Biochemist: The target is the acetolactate synthase small subunit from an unclassified Chloroflexota organism.

Target sequence: MAENNSKKHTIIVWLEDEPGALNRVVNMFRRRAFNIESLSVGHTEETNISRMTLSVIGEDNHVEQITKNLYKLLEVVKVTDVTSEGALIRELAMVKVTADNPQSRSEIMQFAEIFKARVLDVANDSILLEAVGAEDEVDRLFGLLRRYGIKESVRTGRVAMARGSAAVAAI

Starting minibinder: MEKFFRMAMDENGKPVKLEVDSLPKDAEYLDSAKKDDYDYFFFEKDNKIYAKVYSKNGKPIKQ

Predicted starting complex, target first:
């Protein structure tokens, strides 16, 4: 089996809101066979600028290649690798869990309380939870809930922001 | 200081943390939650969920 130093990298990309900009980013990853673990994108406080948080699994030299290639795209304004920068990384997740007996319902409710997850819906045989937090905390909650059966789930993937008072400088 | 509880229900079927003196022998570790003032470690034995909870910074552990 392969032995390597692959890890999950978190990359923030600012890009202009031009038609096709997102497609060009995704196509660059496809052509170079880089695997996007997750992608989250939305508008920013700056008119016509979007912010993308990319999670990719790979070695450090792959991330350097990704950064260089992203800067070749005309729409890309800035790229920052925050993997080792102490950035705050958060995720929103929702999970619908089988809860068809009193014991499982009690346990699910207690896990939700402990993880600070919100109960969004309670049905005859299911409970819907919302969790907002660090990716590893969401992973742990999902792992504990698997024993009951997960009917469906959704995760945004990582969003990230640097700590402190500094802001992204104007380009 | 640490405490132990089992995830249980009261007579009306409402969730309750039932304090116990210790974990069952050979309970299987499942995972943890490290939130706010408390660290929780979860275990399973005989289809029941137990937790060990530690208070951070001297906060009392209730229930």

Structural biologist: The structures are computed rather than measured, so every effect on binding is a prediction.

Biochemist: Binder F42 nestles against target F111, I114, F115 and L144, while binder N47 makes a backbone hydrogen bond to target Q103. True or false: F42->A/N47->D weakens predicted binding.

Structural biologist: True, and greatly. The candidate has no reliable modelled placement. Removing a large ring from that hydrophobic patch is the likely cause, though the substitutions are not separated here.

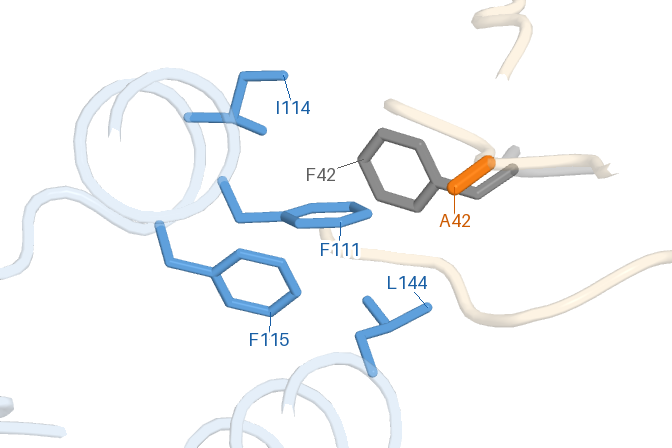
F42->A overlaid on the earlier pose near target F111, I114, F115 and L144, with the old side chain gray, the new one orange and target residues blue. Each close-up shows one of several predicted models, with close polar atoms joined by dashes; the description keeps to bonds found in a majority of the models.

Biochemist: Binder V16 hydrogen-bonds to target Q110 through its backbone. Is V16->A tolerated without loss of affinity?

Structural biologist: Yes, predicted affinity is about unchanged, and the start remains the running best. The bond survives, as it needs no particular side chain. Binder P15 gains contact with target M109, while binder K17 loses target I114.

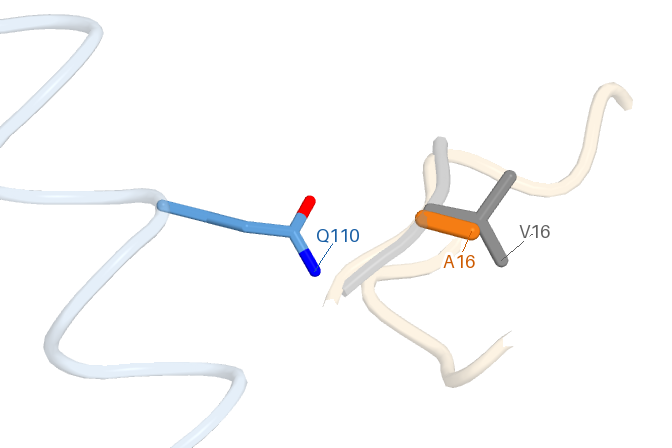
V16->A beside target Q110.

Biochemist: Binder Y40 rests against target I114. Suppose Y40->W is introduced. What happens to binding?

Structural biologist: It is predicted to weaken. Tryptophan still touches I114, so the contacts do not explain the loss.

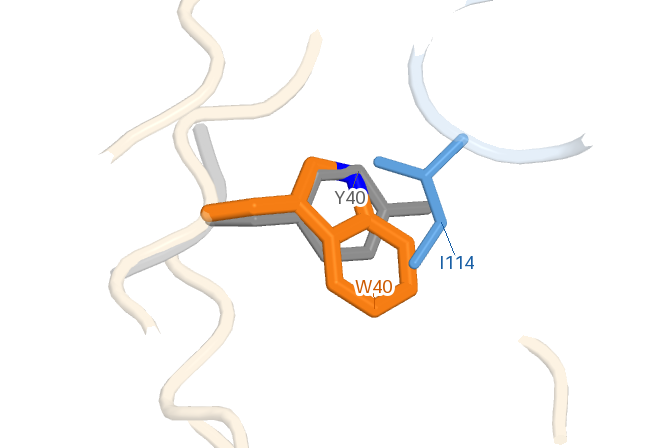
Y40->W beside target I114.

Biochemist: Binder A8 makes backbone hydrogen bonds to target S106 and Q110, and binder N47 to target Q103. Is A8->G/N47->D favourable or unfavourable?

Structural biologist: Favourable in the prediction, and this becomes the running best. Those bonds persist, and D47 adds a salt bridge to target R147. The bridge may help, or glycine may let the strand settle closer, but neither substitution can be credited alone. It does make F42->A the stronger suspect in the first candidate.

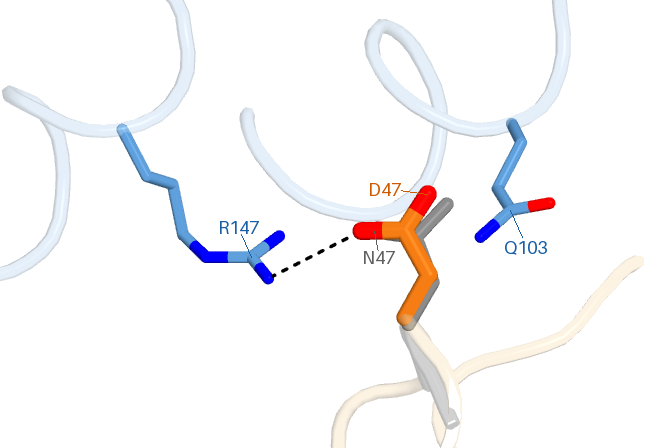
N47->D beside target Q103 and R147.

Biochemist: Binder K34 only grazes target E137, whereas binder I49 lies against target E107, F111 and R147. True or false: K34->R/I49->E lowers predicted affinity.

Structural biologist: True, by a wide margin, and no dependable complex emerges. I suspect the glutamate, which would put a negative charge against an aromatic ring and near acidic E107, but K34->R may contribute.

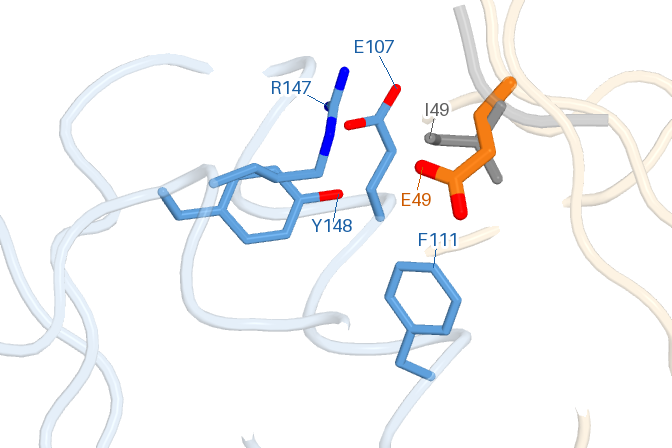
I49->E overlaid on the earlier pose near target E107, F111, R147 and Y148.

Biochemist: Binder K17 forms a salt bridge with target E113 and touches target I114. Is K17->L tolerated?

Structural biologist: No, predicted affinity drops. Leucine contacts target Q110 instead. The backbone bond to Q110 shifts from binder G8 to P15, and binder E44 pairs with target R147. Those gains apparently fail to replace a lysine that offers both a charge for E113 and a hydrocarbon stem for I114.

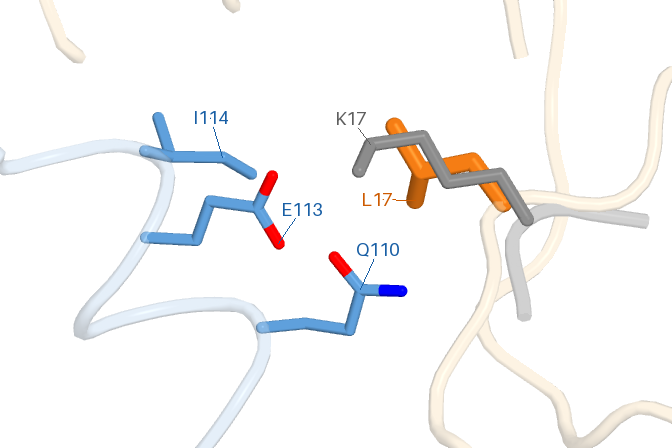
K17->L beside target Q110, E113 and I114.

Biochemist: Binder P15 sits against target S106 and Q110. What would P15->T do?

Structural biologist: It would probably weaken binding a great deal. Threonine keeps Q110 but loses S106. Proline's ring may both fit this helix surface and hold the binder's backbone in shape, which a more flexible residue would do less well.

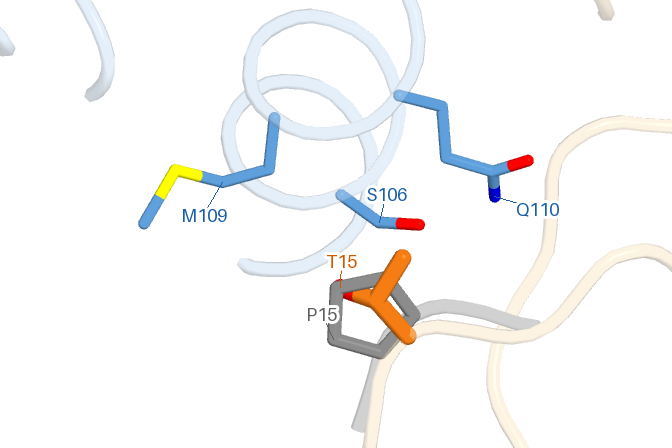
P15->T beside target S106, M109 and Q110.

Biochemist: Binder M7 lies across target E107, Q110 and F111. Is M7->I favourable or unfavourable?

Structural biologist: Strongly unfavourable in the prediction, leaving the binder's position uncertain. Both residues are hydrophobic, so shape is the likely issue. Methionine is long and flexible, while isoleucine branches next to the backbone and may not reach into the same space.

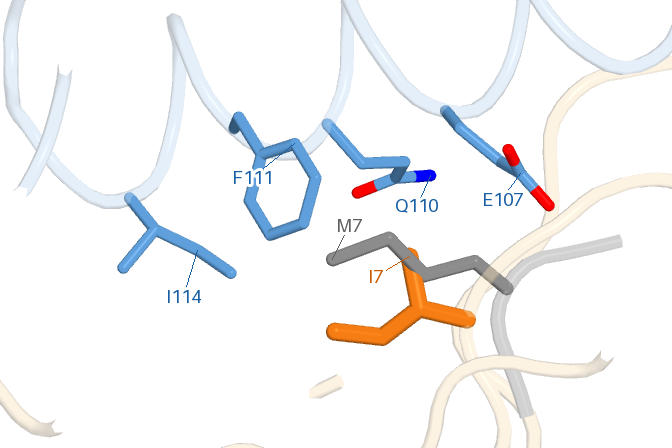
M7->I beside target E107, Q110, F111 and I114.

Biochemist: Binder D47 has its backbone bond to target Q103 and its salt bridge to target R147. True or false: D47->G makes a weaker binder.

Structural biologist: False, it is predicted to be stronger, and G47 joins G8 in the running best. The backbone bond stays and the bridge goes, so the bridge is dispensable. Glycine may let this loop turn with less strain.

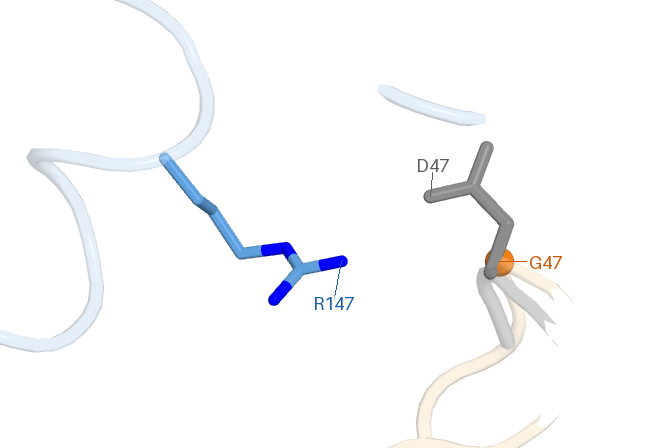
D47->G beside target R147.

Biochemist: Binder K48 just brushes target Q103 and E107. Does K48->R preserve affinity?

Structural biologist: No, some predicted affinity is lost. Arginine keeps the charge and the same faint contacts, so the interface offers no clear reason.

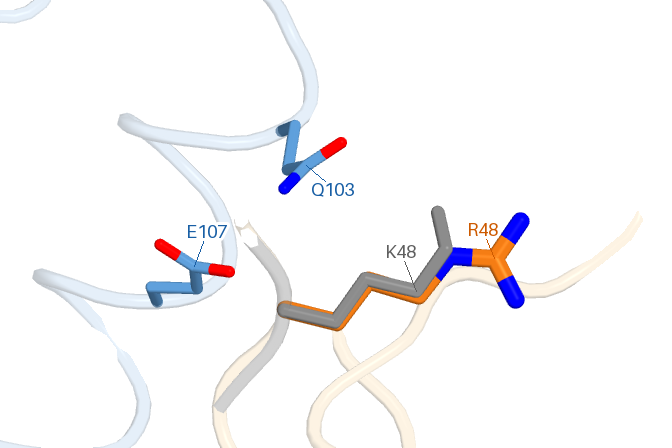
K48->R beside target Q103 and E107.

Biochemist: Binder V16 still has its backbone bond to target Q110. Suppose V16->A is made now, with both glycines present.

Structural biologist: Binding likely improves, and A16 is carried into the running best. The bond remains, and binder M9 loses contact with target S106, which hardly explains a gain. The same substitution looked neutral earlier, so its value may depend on the surrounding sequence.

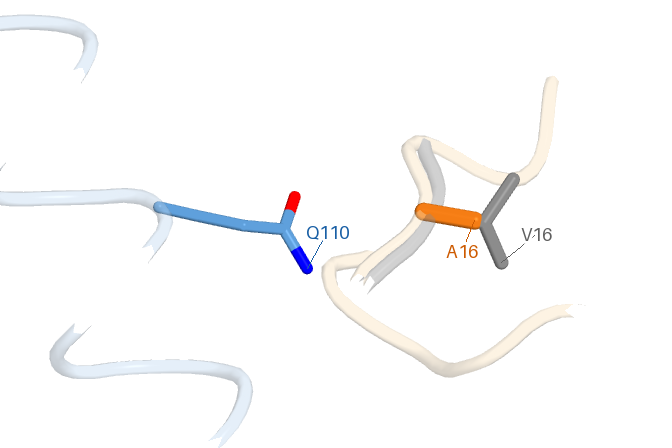
V16->A beside target Q110.

Biochemist: On that running best, binder K48 still skims target Q103 and E107. Is K48->R favourable or unfavourable here?

Structural biologist: Very unfavourable, by prediction. Yet arginine now touches and hydrogen-bonds to Q103, and binder D36 gains a salt bridge to target K116. The contacts do not account for the decline, and added contacts need not mean a better design.

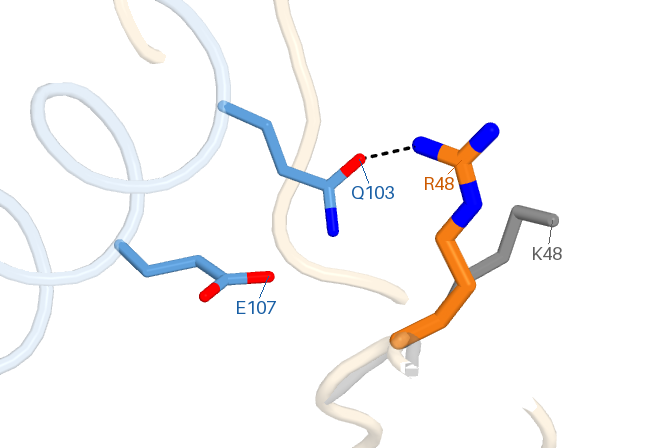
K48->R beside target Q103 and E107.

Biochemist: Binder F5 has only glancing contact with target Q110 and I114. True or false: F5->E weakens predicted binding.

Structural biologist: True, and severely. Glutamate makes no lasting target contact, although binder D36 again pairs with target K116. The ring may support the binder's own fold or shelter the edge of the hydrophobic patch, and a charged side chain would suit neither role.

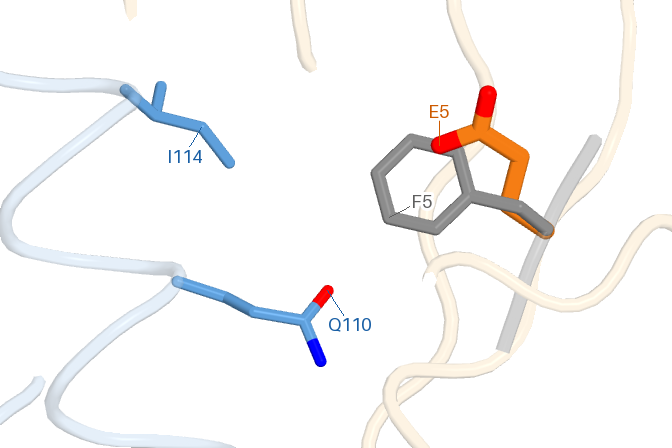
F5->E beside target Q110 and I114.

Biochemist: Back at binder K48, on the fringe of target Q103 and E107, is K48->S tolerated?

Structural biologist: No, predicted affinity falls. Serine just grazes E107, and the backbone bond to Q103 passes from binder G47 to M7. With arginine also faring poorly, lysine's particular shape may suit this spot beside the loop, though that is tentative.

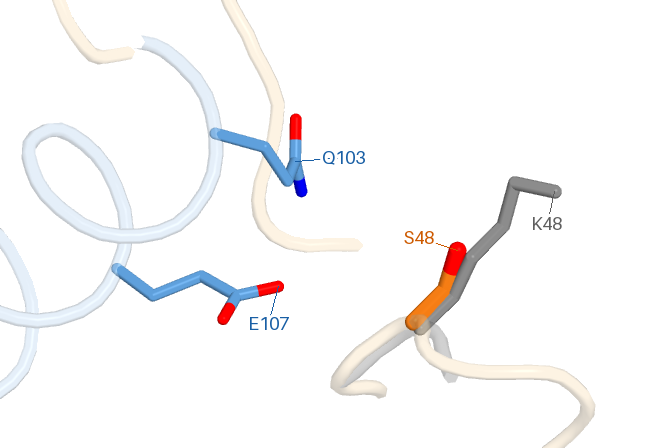
K48->S beside target Q103 and E107.

Biochemist: Binder Q63, the last residue, has no persistent contact with the target. What would Q63->N do?

Structural biologist: Probably very little, and the running best stands. Asparagine also stays clear of the target, as one would expect of a conservative substitution at a chain end away from the interface.

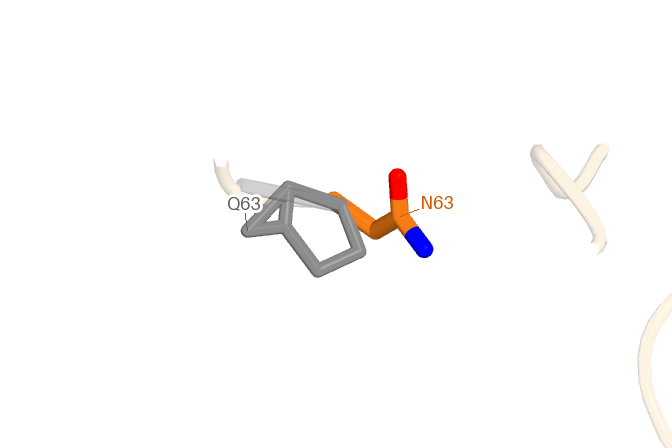
Q63->N, with no target residue close enough to be drawn.

Biochemist: Binder S32 hydrogen-bonds to target R140, and binder K48 lightly touches target Q103 and E107. Is S32->W/K48->R favourable or unfavourable?

Structural biologist: Neither; it looks neutral in the prediction and is not kept. W32 leans on R140 and bonds to it through the backbone, while R48 contacts Q103. Binder D31 loses its salt bridge to R140, and binder K35 trades target F115 and E137 for target E113 and I114. Tryptophan may offset a cost from arginine, but it is never seen alone.

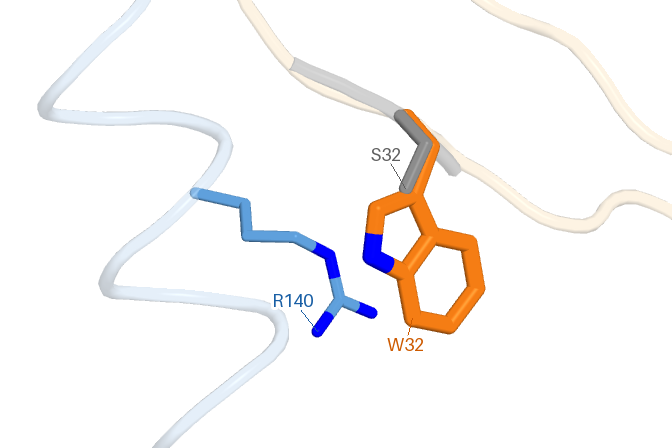
S32->W beside target R140.

Biochemist: Which design is best overall?

Structural biologist: The one carrying A8->G/V16->A/N47->G relative to the start. It is predicted to bind far better, with a confidently modelled interface.

Final sequence: MEKFFRMGMDENGKPAKLEVDSLPKDAEYLDSAKKDDYDYFFFEKDGKIYAKVYSKNGKPIKQ

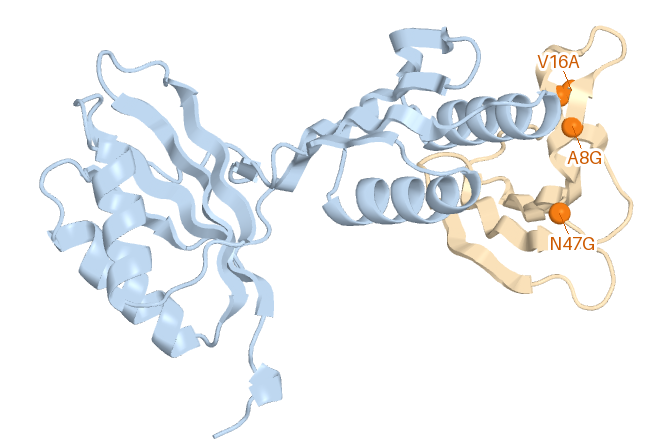
The final complex, with the target pale blue, the binder pale orange and the side chains that differ from the start as orange spheres.

Biochemist: What does this target want from a binder?

Structural biologist: The predictions favor hydrophobic side chains of the right shape on its helical face. Binder F42 covers target F111, I114, F115 and L144, with binder M7 and I49 also meeting F111, and binder Y40 meeting I114. Methionine is preferred to isoleucine at 7, and tyrosine to tryptophan at 40. Binder P15 fits against target S106, M109 and Q110.

Small residues are favored where the backbone does the bonding: binder G8 to target S106 and Q110, A16 to Q110, and G47 to Q103, though G8 is never assessed alone. Around the edge, binder K17, D31 and K35 pair with target E113, R140 and E137 respectively, with direct support only for keeping K17.

The predictions argue against replacing binder F5 with an acid or K48 with arginine or serine, however slight their contacts look. On the evidence of paired substitutions, they also discourage shrinking F42 or putting a negative charge at 49.